Interviewer: The target is a bacterial (S)-2-haloacid dehalogenase: MQLTFAFDIYGTLIDTSGITQNLRRLVGDQAELFSSRWREKQLEYSFRRGLMGDYVDFSVCTRQALAYTSAQLELPISDSATEELLEAYRHLPAFPEVPLALAKLRDSGHRLYAFSNGVPADLEILLSSAGIRDNFIDLVSVDEIHTFKPDPATYRHFLARSGVPPDRCFLVSSNPFDLLGAMAVSLRSAWIRRSDANHFDPWGKQPELTFTSLTDLQQAFDSPRGT

The starting minibinder is: SKMSYKKRVKIALVELEDKPEAAIAEARRQLGGDKKKLEAEINRIEDGLIDALVAAVKRLNKQDKEDKAEAAATGTKPPS

Here is the predicted structure of the unmutated complex.
Amino acid sequence: MQLTFAFDIYGTLIDTSGITQNLRRLVGDQAELFSSRWREKQLEYSFRRGLMGDYVDFSVCTRQALAYTSAQLELPISDSATEELLEAYRHLPAFPEVPLALAKLRDSGHRLYAFSNGVPADLEILLSSAGIRDNFIDLVSVDEIHTFKPDPATYRHFLARSGVPPDRCFLVSSNPFDLLGAMAVSLRSAWIRRSDANHFDPWGKQPELTFTSLTDLQQAFDSPRGT
Amino acid sequence: SKMSYKKRVKIALVELEDKPEAAIAEARRQLGGDKKKLEAEINRIEDGLIDALVAAVKRLNKQDKEDKAEAAATGTKPPS
Repeated sequence: MQLTFAFDIYGTLIDTSGITQNLRRLVGDQAELFSSRWREKQLEYSFRRGLMGDYVDFSVCTRQALAYTSAQLELPISDSATEELLEAYRHLPAFPEVPLALAKLRDSGHRLYAFSNGVPADLEILLSSAGIRDNFIDLVSVDEIHTFKPDPATYRHFLARSGVPPDRCFLVSSNPFDLLGAMAVSLRSAWIRRSDANHFDPWGKQPELTFTSLTDLQQAFDSPRGT
Repeated sequence: SKMSYKKRVKIALVELEDKPEAAIAEARRQLGGDKKKLEAEINRIEDGLIDALVAAVKRLNKQDKEDKAEAAATGTKPPS
């Protein structure tokens, strides 16, 4: 049986906490706090840009969130260090189990898509640098329609681009807001709970499936080739 | 000894795969002259299998979570 998987990227396949290593050189012991605040603000800005109809792409959201976090924490980051961090962000690694799990899902005959808030050029660099680009049939970016997840328009855009029925497609994400958005347009849902500290939003809805790694998802959907 | 999670998932998936071929073959015999009705019936059969697959994975994940909780309470290693 062939299924379609729409993979979220940042925080799901790509370890955004990998930027903490770069931040430690600049802000020392505050690197984890800085990374967390930066990520939270980046997502907040994307939500607000989408809601307000005042679209800028995700790379602008990322840059402006960095500037805000620097000001809020009173941890100045020079212009050159800013550019180094943003360049490192475009090359963040995949989680360790991801490359093999994606290859096995593809080899089992499943159809794999990337579906992301990220701009297309950044996604090409990021997924190629992480060694996972070739697993995807296509990279579907919200930039094409000038809004952000979890706007229902983004999930409808994915369905239009892929041509897949929603009941044949799993949205795979570590981010509860993304799963809730996908569920609102009747996509199937698989949550990758990357840490025991991560909790699903207490909205009275749960994803259909929960896994603690991409390996466990892959093993649940693995099947022999050629059957 | 306890069967590993991986083996239980594989057994559940094999059982699901055997059902669709017979149903699809019957649909082809009965509806082969109507392309639209045949396609709709095959889609219905496959949708049912996806739902059964999801249900099977949910059951296995629930059992694995219970096994890990039992092991944590007794200090023993869960099966894997």

Designer: All structures and binding effects discussed here are computed predictions, and none has been measured.

Interviewer: What happens when the binder takes Leu13Lys and Asn61Gln together?

Designer: The result is a large predicted gain, and this mutant becomes the incumbent, the design that carries forward. The starting binder cannot be placed reliably on the target. Now Lys13, in helix 1, forms a salt bridge with target Asp222, hydrogen-bonds to the backbone of Gln219 and Asp222, and lies against Ala220 and Pro224. Gln61, in helix 2, hydrogen-bonds to the backbone of target Thr210. Since the edits arrive together, neither gets sole credit.

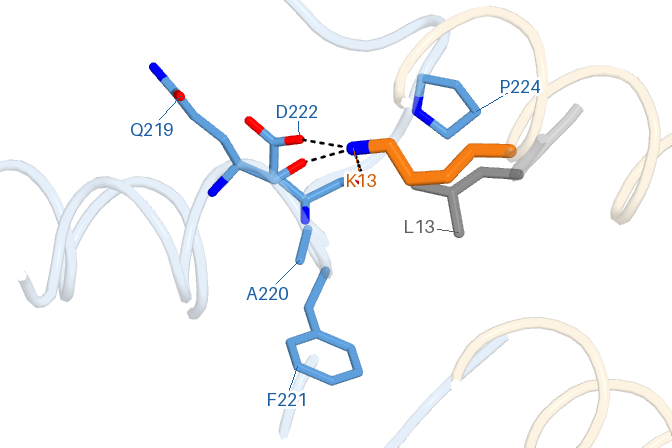
Leu13Lys, with the old side chain in gray, the new one in orange, and target Gln219, Ala220, Phe221, Asp222 and Pro224 in blue. The close-ups each come from a single predicted structure, whose polar contacts are dashed; only those that persist from model to model count as bonds in the text.

Interviewer: How does Lys58Gln, in helix 2, compare?

Designer: It is predicted to be harmless but no better, so the incumbent stays. Lys58 only grazes target Glu208 and Leu209, whereas glutamine hydrogen-bonds to the Glu208 backbone. That added bond brings no evident advantage.

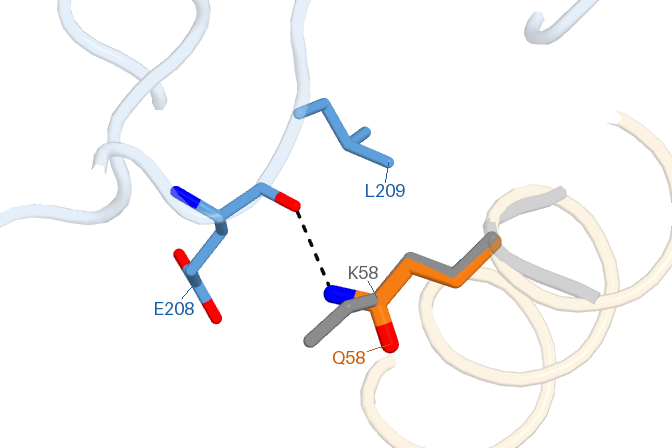
Lys58Gln beside target Glu208 and Leu209.

Interviewer: What about Lys13Ile with Asn43Asp?

Designer: The calculation disfavors this pair, and it is dropped. Asp43, in helix 2, adds a salt bridge to target Arg168. Ile13, however, only brushes the target, giving up lysine's salt bridge and backbone hydrogen bonds. Losing those polar links is a plausible cause, though the edits are not separated.

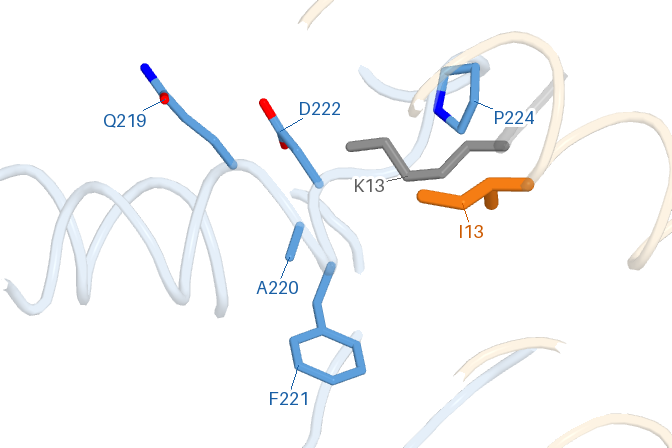
Lys13Ile with target Gln219, Ala220, Asp222 and Pro224.

Interviewer: And Asp47Leu, in helix 2?

Designer: That edit is predicted to be helpful and joins the incumbent. Asp47 forms a salt bridge with target Arg168, but also sits near the negative charge of target Asp167. Leucine rests against both. Relief of repulsion and added packing probably outweigh the loss of the bridge and of binder Asn43's backbone hydrogen bond to that arginine.

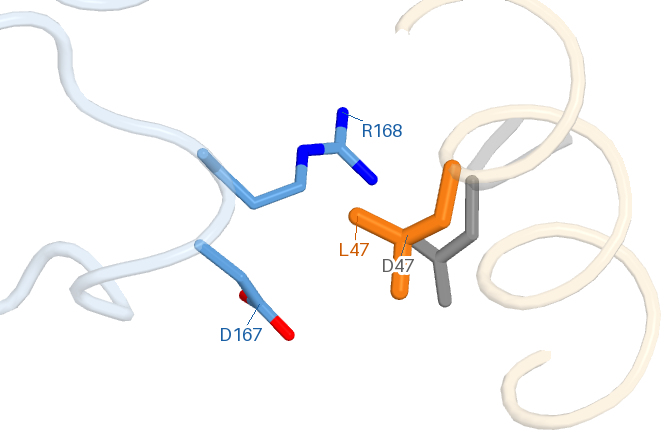
Asp47Leu beside target Asp167 and Arg168.

Interviewer: What does Leu53Phe do in the same helix?

Designer: It gives a predicted loss, so Leu53 stays. Leucine touches target Met1 and Phe221, while phenylalanine trades Met1 for Ala220. Binder Val54 also loses contact with target Glu208, and binder Val57 with target Phe211, suggesting that the bulky ring disturbs its neighbors' fit.

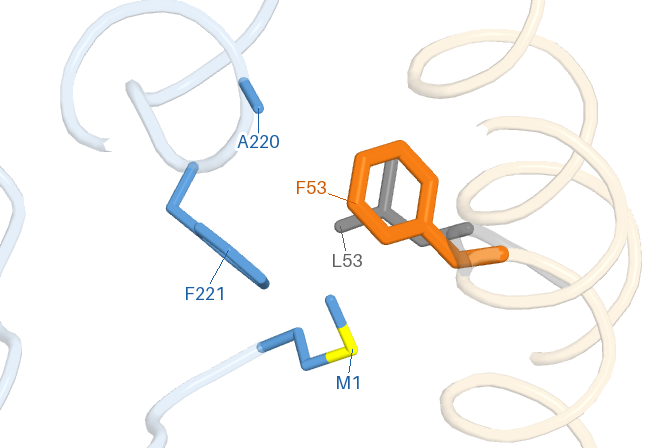
Leu53Phe with target Met1, Ala220 and Phe221.

Interviewer: How does Glu39Asp fare?

Designer: The prediction is essentially unchanged, and the edit is not kept. Neither side chain at this helix 2 position makes lasting contact with the target, which likely explains why shortening it matters little.

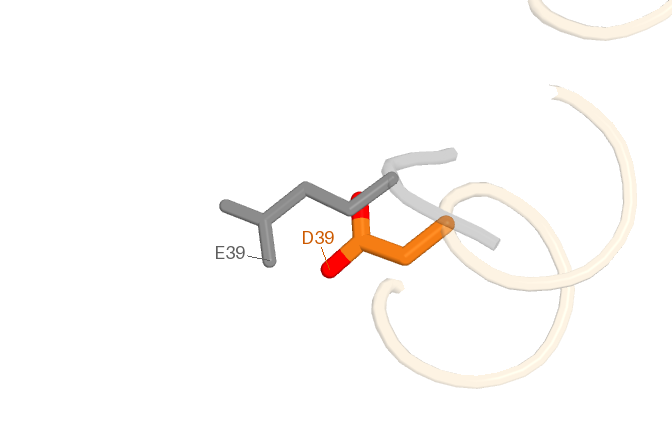
Glu39Asp, with no target residue close enough to be drawn.

Interviewer: What comes of Asn43Tyr?

Designer: It is neutral in the calculation, so Asn43 remains. Asparagine hydrogen-bonds to target Arg168. Tyrosine instead bonds to target Asp167 and lies across Pro165, Asp167 and Arg168. Binder Ile50 gains contact with that arginine while binder Leu47 loses it, so the changes may cancel.

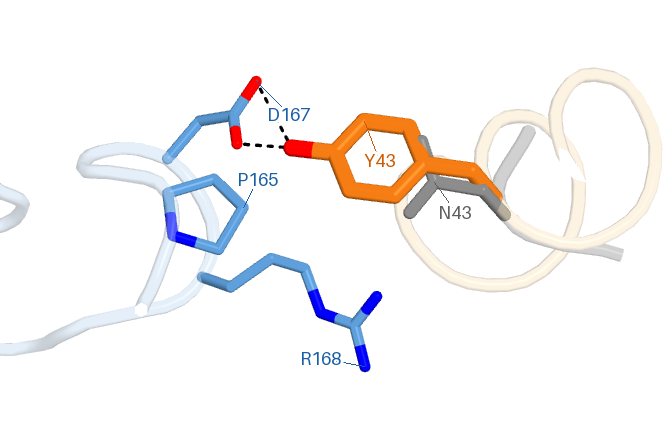
Asn43Tyr with target Pro165, Asp167 and Arg168.

Interviewer: Suppose Glu17Asp in helix 1 is combined with Val54Leu in helix 2?

Designer: That mutant is predicted to be harmful, and both edits are discarded. Binder position 17 exchanges contact with target Pro224 for a salt bridge to Arg225. Val54 sits against target Glu208 and Leu209, whereas leucine leaves Glu208 and adds Phe170, Arg188 and Phe221. Binder Leu47 also parts from target Arg168. These contacts do not clearly explain the loss or show which edit causes it.

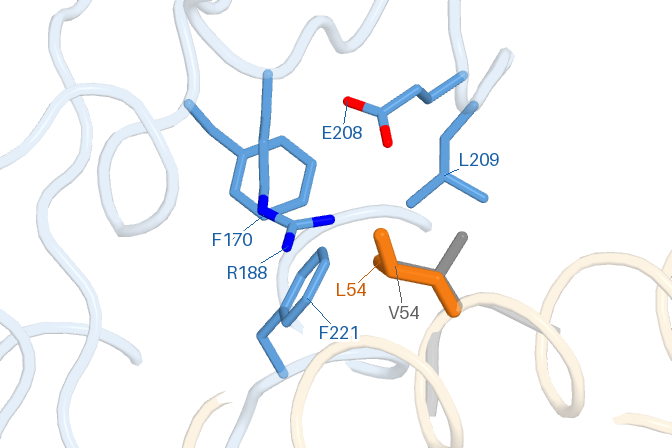
Val54Leu among target Phe170, Arg188, Glu208, Leu209 and Phe221.

Interviewer: What is the effect of Glu46Asp, in helix 2?

Designer: It is disfavored by the calculation, and Glu46 is retained. Glutamate both lies along target Arg168 and forms a salt bridge with it. Aspartate, one methylene shorter, keeps only the bridge. Reach appears to matter here even when charge is preserved.

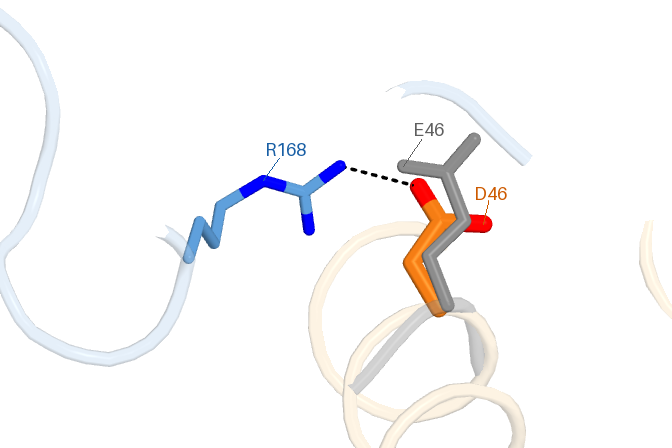
Glu46Asp beside target Arg168.

Interviewer: And Asn43Ser?

Designer: There is no clear predicted gain or loss, so the incumbent stands. Serine keeps a hydrogen bond to target Arg168 and adds another through the backbone. With asparagine, tyrosine and serine faring alike, this binder position looks tolerant of size.

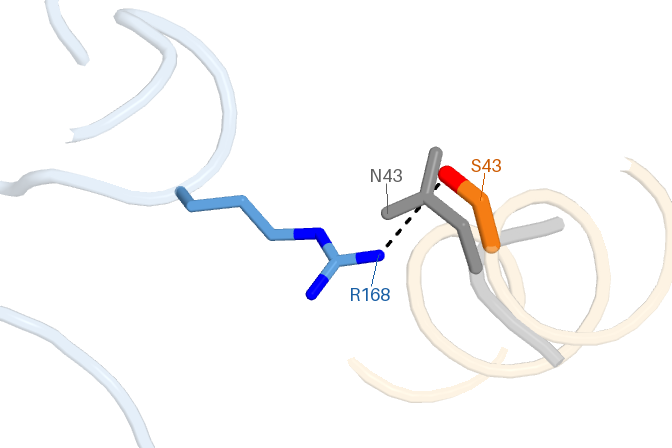
Asn43Ser beside target Arg168.

Interviewer: How does Val9Leu, in helix 1, turn out?

Designer: It is favored by the calculation and carried forward. Valine scarcely reaches target Gln219 and Ala220, while leucine settles against both. The longer nonpolar side chain probably fills a gap.

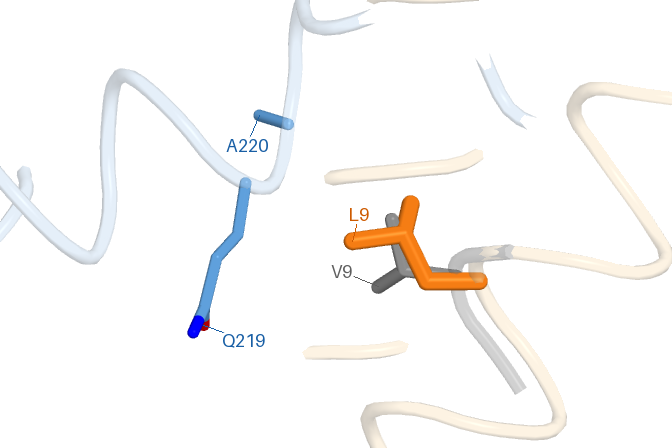
Val9Leu with target Gln219 and Ala220.

Interviewer: What about Leu49His, in helix 2?

Designer: It is predicted to be harmless, with no advantage, so the incumbent is unchanged. Either side chain touches target Met1. Binder Glu46 gains contact with that methionine as binder Ile50 loses it, which looks like an even exchange.

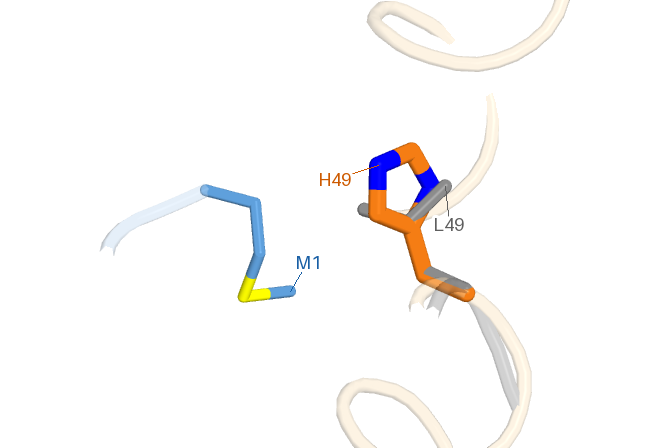
Leu49His beside target Met1.

Interviewer: And Pro20Leu together with Leu49His?

Designer: This pair brings a predicted gain, and both edits enter the incumbent. Pro20, in helix 1, has no persistent target contact, but leucine reaches target Met1, which position 49 still touches. Binder Glu46 also meets that methionine, and binder Ile50 picks up target Phe170. Because Leu49His alone is neutral, Leu20 is the likelier source, perhaps through nonpolar packing or a more regular helix, though it may depend on the histidine.

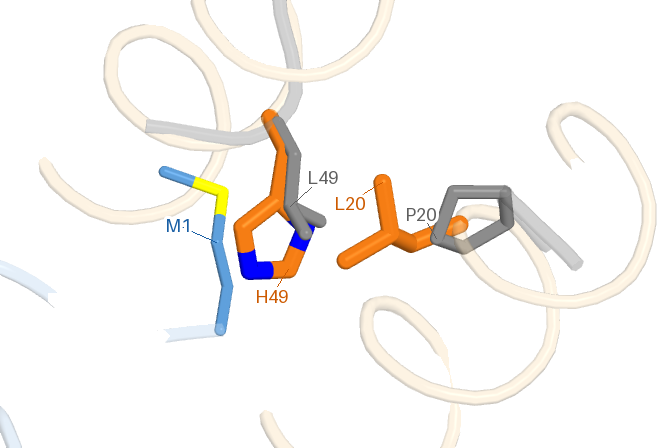
Pro20Leu and Leu49His with target Met1.

Interviewer: What follows from Lys10Thr with Asp51Leu?

Designer: The calculation rates it level with the incumbent, so neither edit is adopted. In helix 1, Lys10 rests on target Pro224, which threonine hardly reaches. In helix 2, Asp51 forms a salt bridge with target Arg188 but lies near the like-charged Glu208. Leucine removes both attraction and repulsion and only skims those residues. Opposing effects could be hidden within the pair.

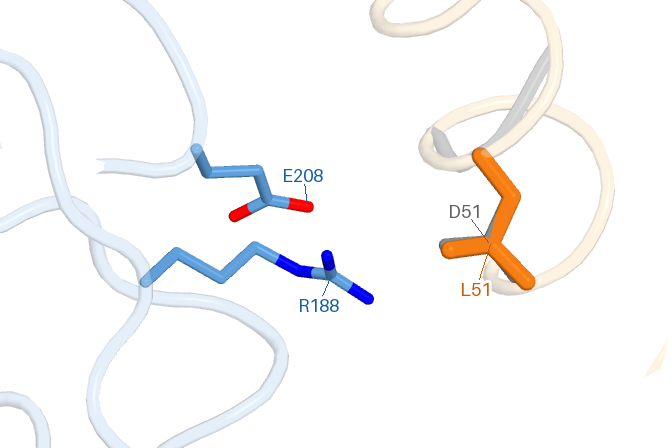
Asp51Leu with target Arg188 and Glu208.

Interviewer: How does Val57Leu, in helix 2, compare?

Designer: It is predicted to make little difference, and Val57 stays. Valine nestles against target Leu209, Phe211 and Ala220. Leucine keeps Leu209 and Ala220 but loses Phe211, so its extra bulk finds no new partner.

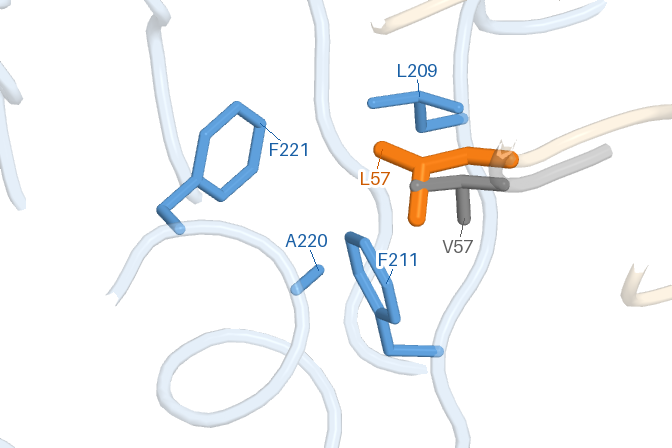
Val57Leu among target Leu209, Phe211, Ala220 and Phe221.

Interviewer: Which design is best overall?

Designer: The mutant carrying Val9Leu, Leu13Lys, Pro20Leu, Asp47Leu, Leu49His and Asn61Gln, which shows a large predicted gain over the start and a confidently modelled interface. Its sequence is: SKMSYKKRLKIAKVELEDKLEAAIAEARRQLGGDKKKLEAEINRIELGHIDALVAAVKRLQKQDKEDKAEAAATGTKPPS

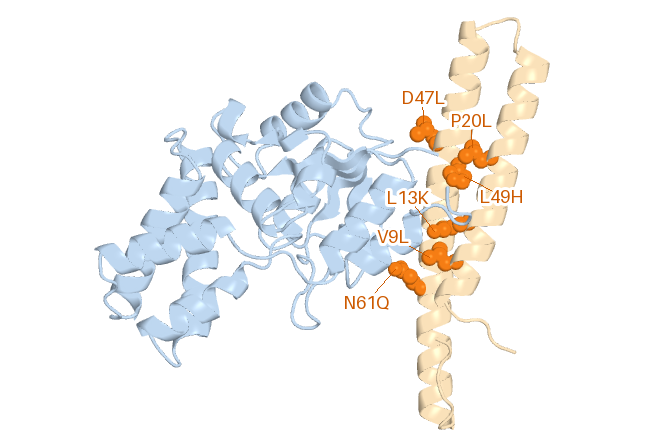
The final complex, with the target in pale blue, the binder in pale orange, and side chains that differ from the start as orange spheres.

Interviewer: What does this target want from a binder?

Designer: On helix 1, the predictions favor side chains that reach the target's stretch from Gln219 to Arg225. That means leucine at binder position 9 and, judging from paired edits, lysine at 13 to engage target Asp222 and the nearby backbone. Binder Glu17 and Asp18 pair with target Arg225 in the model, and binder Leu20, alongside His49, covers target Met1.

On helix 2, they favor glutamate's reach at 46 for target Arg168, and leucine over aspartate at 47, beside target Asp167. Binder Ile50, Leu53, Val54 and Val57 form an aliphatic face against target Phe170, Leu209, Phe211 and Phe221, while binder Gln61 offers an amide to the backbone of target Thr210. Binder positions 39, 43, 49, 57 and 58 tolerate the replacements tried.

The predictions disfavor shortening binder Glu46, placing phenylalanine at 53, and the pairs Lys13Ile with Asn43Asp and Glu17Asp with Val54Leu. An extra hydrogen bond or salt bridge does not ensure a predicted gain, so each should be weighed against the packing it may cost and the charges around it.